User: The target is an SRPBCC domain-containing protein from Actinomycetota: MSRDVEATVDHDRRTATITTTFDHPPEAVWRLWSDPAAVARWWGPPGLPMTVDHHDLRPGGTVEVTVDAPGGTIRGRWDVIAVEPPRALRFTFSSDGLEPTEVDVRIVPEVDGSTQMVVTAGFTSEATFAHALAIGFVEGLSRSVAAAHDAL
The starting nanobody, numbered sequentially, is: QVQLVESGGGLVQTGDSLRLSCAASGRTSDVGAMGWFRQAPGKERELVAAISRLGDYAYYADFAKGRFTISRDNAKNMLYLRMSSLKPEDTAVYYCAAKIPGFFSYLKPILAYWGQGTQVTVSS

Co-folded model of the target and the binder:
Amino acid sequence: MSRDVEATVDHDRRTATITTTFDHPPEAVWRLWSDPAAVARWWGPPGLPMTVDHHDLRPGGTVEVTVDAPGGTIRGRWDVIAVEPPRALRFTFSSDGLEPTEVDVRIVPEVDGSTQMVVTAGFTSEATFAHALAIGFVEGLSRSVAAAHDAL
Amino acid sequence: QVQLVESGGGLVQTGDSLRLSCAASGRTSDVGAMGWFRQAPGKERELVAAISRLGDYAYYADFAKGRFTISRDNAKNMLYLRMSSLKPEDTAVYYCAAKIPGFFSYLKPILAYWGQGTQVTVSS
């Protein structure tokens, strides 16, 4: 199973970067983001139902999601900044209890016909970054990105 | 299923130190980050400190910085909170929490296992 992901943390830039490679063309990898049904399958916590309530993947648009868990609901939102199908997406991700993070997605075709996806989350302050690292943000994002392999 | 059992609470004097422990059992391989929360009478439950799965990152609420230290021992499935320079306003029930991995679940307890809590009372 090609579910390997690589995670790196850059303390100077306050970023976490998750990289993985798909045996699919860039257009298929793009649908992980552009198809609400695909987003619902992988973006959220593994094993919990997620609903995409709104999906407007355009600069200035929003994507809104709800995760249903036994103790209540969690809401998430992308505020879309830039969209360059099928290669690049940038948005701000917001969820309850934390400052928004900047997410940069790059989809890069490889010579062998595979496609690399690079997801970089950036944090505005050292305090927000320290908090995110301590509560397992990198591990969580890595697990979601790994689960994207099952959403193609 | 993960079970969490806190211990080490009690009645202490202002300025004292106290160490809380939390023993995790069950399917502990599913546990990611862990943390301590507290709830004083009439107040909302608030984060005290959090620590990543490997223990390489820790975060502290402002009131805890410099006074409290979170640590974990994964070989023993234990989480600790060493509290020093205790004040009456630290009086609360302290809860251990273990987080299921996921980047949505920041401070929300929805994706966490919880212990029953241990009372800490700090007298003047």

Advisor: Every structure and binding outcome here comes from prediction, not measurement.

User: The first trial pairs Y57S with L107D. The binder's Y57, in CDR2, lies against target H11, L133 and A134, while L107, in CDR3, has no steady partner. What happens?

Advisor: The modelled interaction gets weaker. S57 keeps only L133, D107 grazes target G97, and the binder's K99 loses its hydrogen bond to target I135. Serine may be too small to replace the ring.

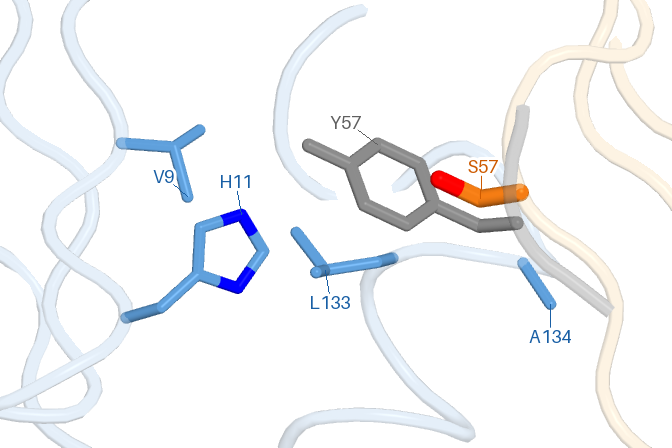
Y57S near target V9, H11, L133 and A134, with the old side chain gray, the new orange and target residues blue. Here and below, any dashes link polar atoms that lie close in one sampled model; only those that persist from model to model count as bonds in the text.

User: What about Y57S with R53W? R53, also in CDR2, forms a salt bridge with target E139.

Advisor: This ranks far worse. W53 still touches E139 but cannot pair with its charge, and S57 misses target H11. Either loss could contribute.

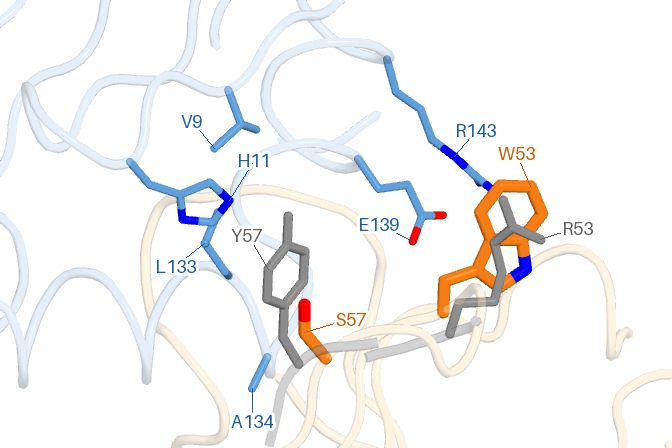
Y57S and R53W near target H11, L133, A134 and E139.

User: And F104L? F104, in CDR3, occupies a largely hydrophobic target pocket including W43, P45, V65, V67, I74 and F93.

Advisor: It is predicted to be harmless, without improving anything. Leucine keeps only P45 and F93, but a new backbone hydrogen bond to target S95 may compensate.

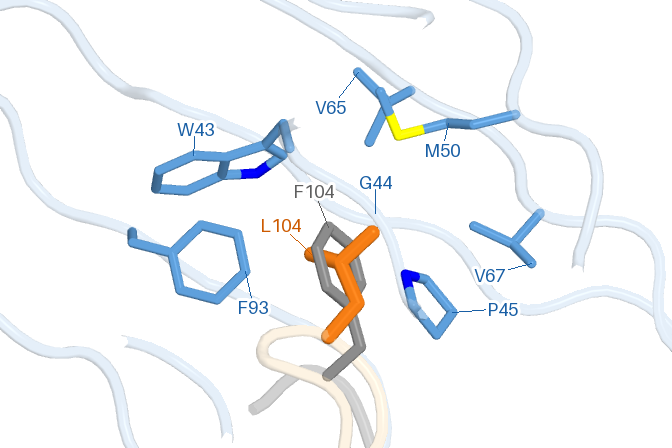
F104L among target W43, P45, V65, V67 and F93.

User: Next are I51Y and Y59P in CDR2. I51 grazes target A134, and Y59 rests on target A130 and H131.

Advisor: The pair is expected to reduce affinity sharply. No reliable pose emerges, so the new contacts are unknown. Proline might distort the strand, or tyrosine might crowd the fold.

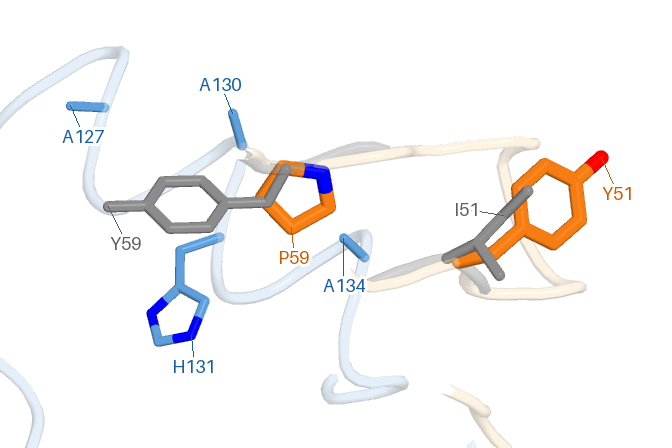
Y59P and I51Y, laid onto the earlier pose, near target A130, H131 and A134.

User: How do R53G and Y57L fare? They replace the partner of target E139 and the ring against target H11, L133 and A134.

Advisor: The modelled interaction gets much weaker, and the binder cannot be placed with confidence. Losing both charge and ring is a plausible cause.

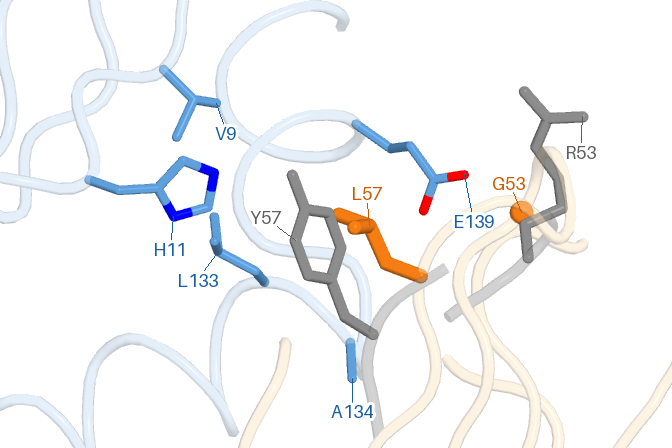
Y57L and R53G near target H11, L133, A134 and E139.

User: What does Y57S do alone, at that same patch?

Advisor: It ranks far worse. Serine reaches only target A134, suggesting that tyrosine's broad surface matters. The penalty is milder alongside L107D, for reasons the contacts leave unclear.

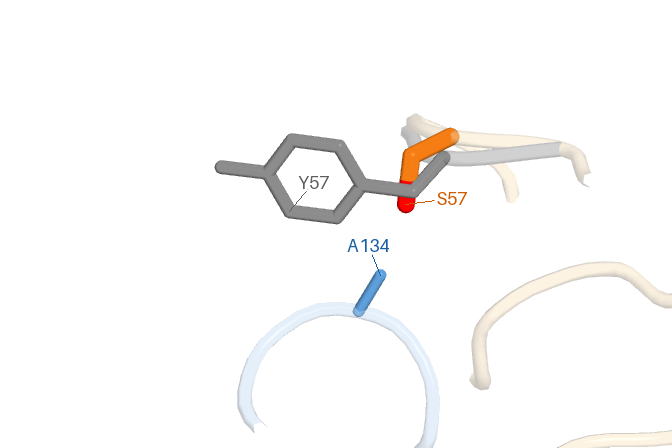
Y57S beside target A134, with the old binder laid onto the new pose.

User: And F103Y? The binder's F103 sits among target W43, F93, F137, G140, L141 and S144.

Advisor: The ranking hardly moves. Y103 shifts to target P45 and I74, while the binder's F104 takes over F137, G140 and L141. The neighboring ring apparently covers for it.

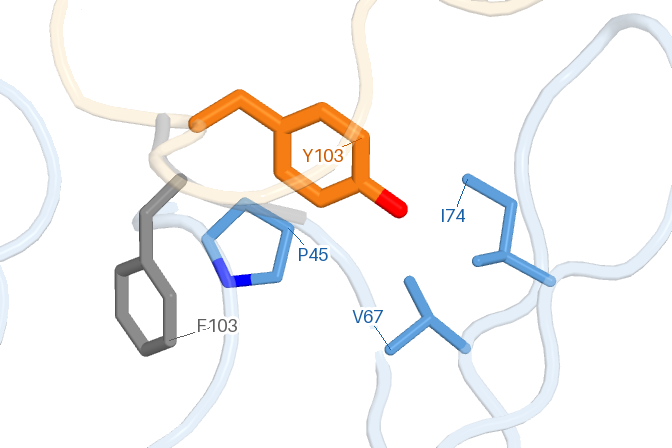
F103Y near target P45, V67 and I74, with the old binder laid onto the new pose.

User: What about Y59L with L111Y? Y59 covers target A130 and H131, and L111, in CDR3, meets target I74.

Advisor: Together they are predicted to destabilize the complex. L59 keeps only H131, and Y111 leaves I74, just brushing target I135. Poorer packing at either site could be responsible.

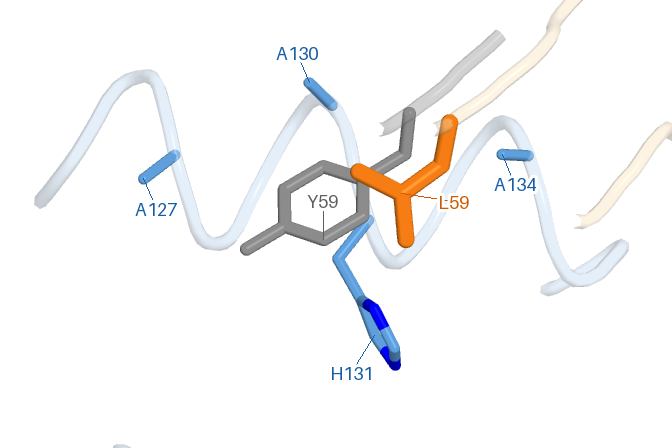
Y59L near target A127, A130, H131 and A134.

User: Next come P101D and L107D in CDR3. P101 leans on target R143, and L107 lacks a stable contact.

Advisor: Predicted affinity is about unchanged, so the starting sequence remains the working design. D101 skims target P45 and G140, and D107 meets target G97. Neither gains a salt bridge, which may explain the lack of benefit.

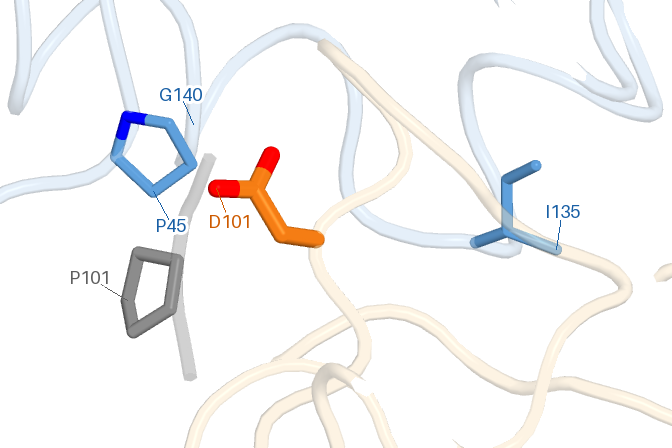
P101D near target P45, I135 and G140.

User: And A58T with Y106G? A58, in CDR2, grazes target A134, while Y106, in CDR3, lies on target L98 and I135.

Advisor: This ranks better and becomes the working design. T58 still grazes A134 and G106 makes only light contacts, but the binder's F104 gains a backbone hydrogen bond to target S95. Glycine may let the loop settle differently, though neither mutation is tried alone.

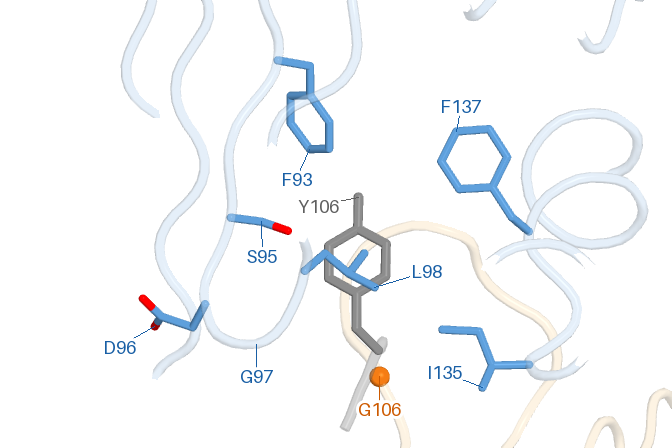
Y106G near target S95, D96, G97, L98 and I135.

User: What does K99I do? In the working design, this CDR3 lysine only brushes target I135.

Advisor: It is expected to enhance affinity and is carried forward. I99 sits snugly against I135, and the binder's L107 reaches target H131. With lysine's hydrogen bond already gone, a hydrophobic side chain probably suits this nonpolar partner better.

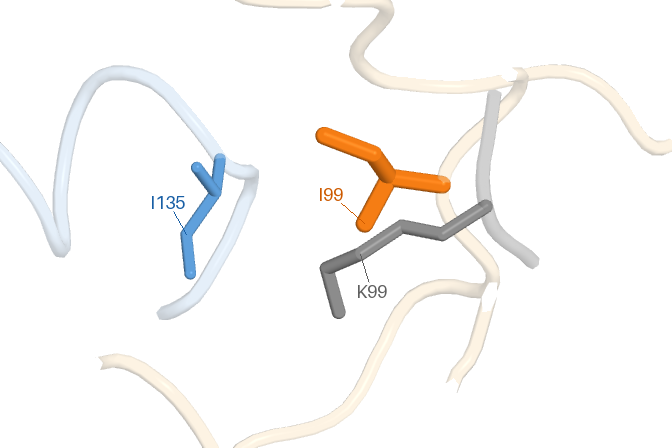
K99I beside target I135.

User: How about G32V with P101D? G32, in CDR1, hardly reaches target E139, and P101 now contacts target E139 and R143.

Advisor: The modelled interaction gets stronger, and both join the working design. V32 nestles against target G136, E139 and R143, D101 meets target P45, and the binder's S29 and D30 gain backbone hydrogen bonds to R143. Engaging CDR1 may explain the gain, but the mutations' shares cannot be separated.

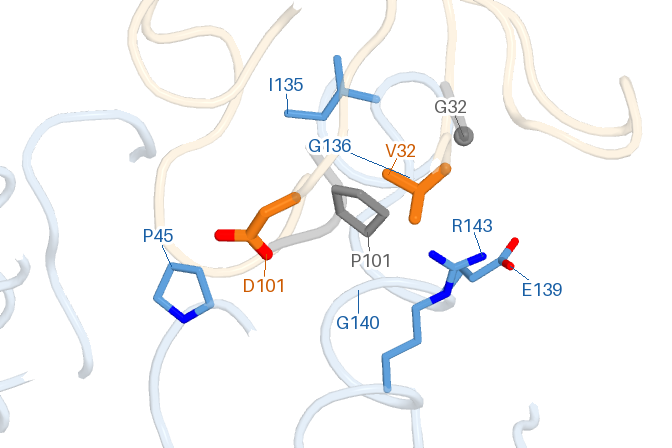
P101D and G32V near target P45, G136, E139 and R143.

User: Next are I51F and Y57M. I51 skims target A134, and Y57 now rests on target L133 and A134.

Advisor: They are predicted to be very harmful. F51 still skims A134, and M57 keeps both partners and adds target H11, so local contacts do not explain the drop. The binder's R53 loses its salt bridge to target E139, perhaps because CDR2 shifts.

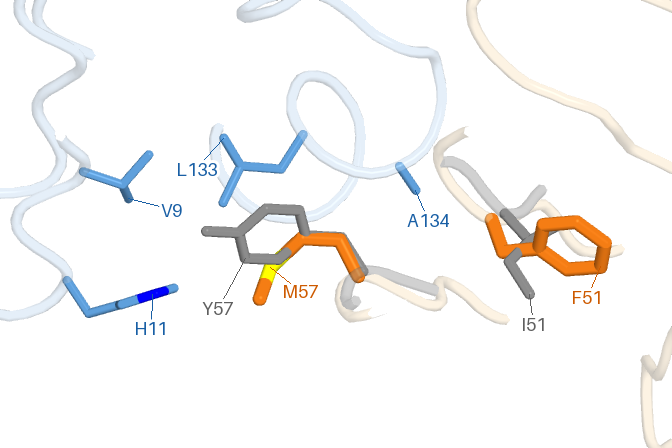
Y57M and I51F near target H11, L133 and A134.

User: What about L107D alone? L107 now lies against target I135.

Advisor: It ranks about the same and is not kept. D107 retains I135 and forms a hydrogen bond with target H131, which may just offset the cost of partly burying a charge.

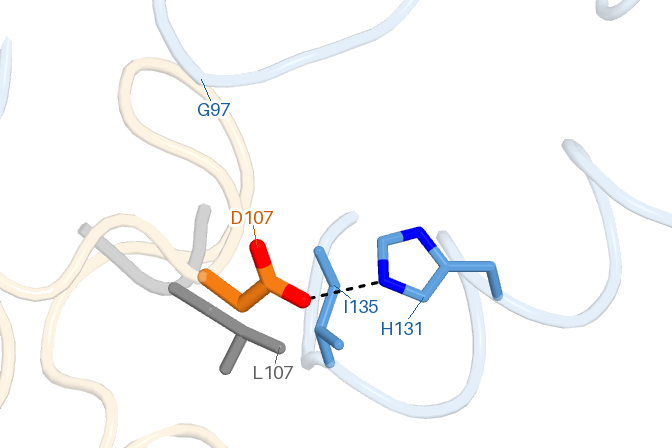
L107D near target G97, H131 and I135.

User: And F103W with F104H? Both phenylalanines fill the pocket around target W43 and F93.

Advisor: The pair is predicted to be harmless, and the working design stays as it is. W103 keeps its position's contacts and adds hydrogen bonds to target S144 and the G140 backbone. H104 bonds to the target's W43 backbone but loses V65, V67, I74 and F93. Polar gains may balance lost packing.

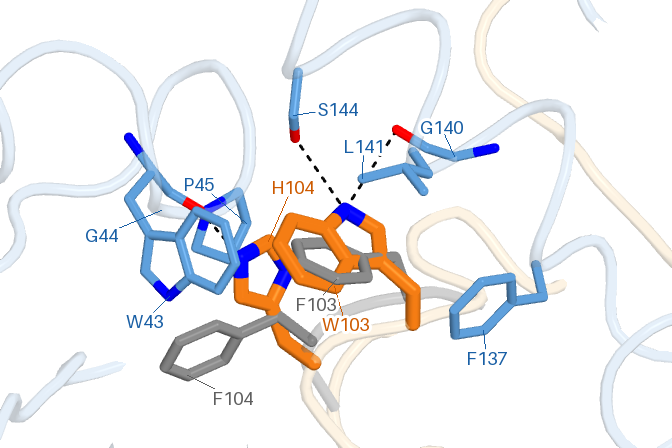
F104H and F103W among target W43, P45, G140 and S144.

User: Which design ranks best overall?

Advisor: The one carrying G32V, A58T, K99I, P101D and Y106G, which ranks far better than the start: QVQLVESGGGLVQTGDSLRLSCAASGRTSDVVAMGWFRQAPGKERELVAAISRLGDYTYYADFAKGRFTISRDNAKNMLYLRMSSLKPEDTAVYYCAAIIDGFFSGLKPILAYWGQGTQVTVSS

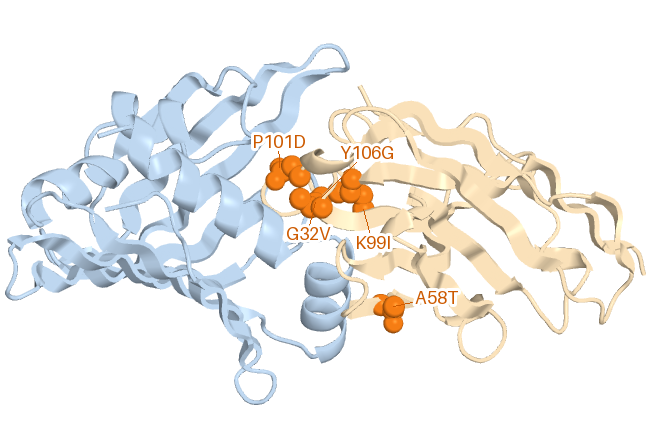
The final complex, with the target pale blue, the binder pale orange and mutated side chains as orange spheres.

User: What does this target want from a binder?

Advisor: The predictions favor large, mostly hydrophobic side chains at binder positions 103 and 104, in the pocket around target W43 and F93, with some latitude in identity. They also favor isoleucine at 99 against target I135. V32 with D101, and T58 with G106, are predicted to help as pairs, while position 107 tolerates leucine or aspartate.

CDR2 looks less forgiving. The clearest preference is tyrosine over serine at 57, against target L133 and A134. Paired mutations also suggest keeping R53 for target E139, Y59 for target A130 and H131, and L111 for target I74, and avoiding aromatic bulk at binder position 51.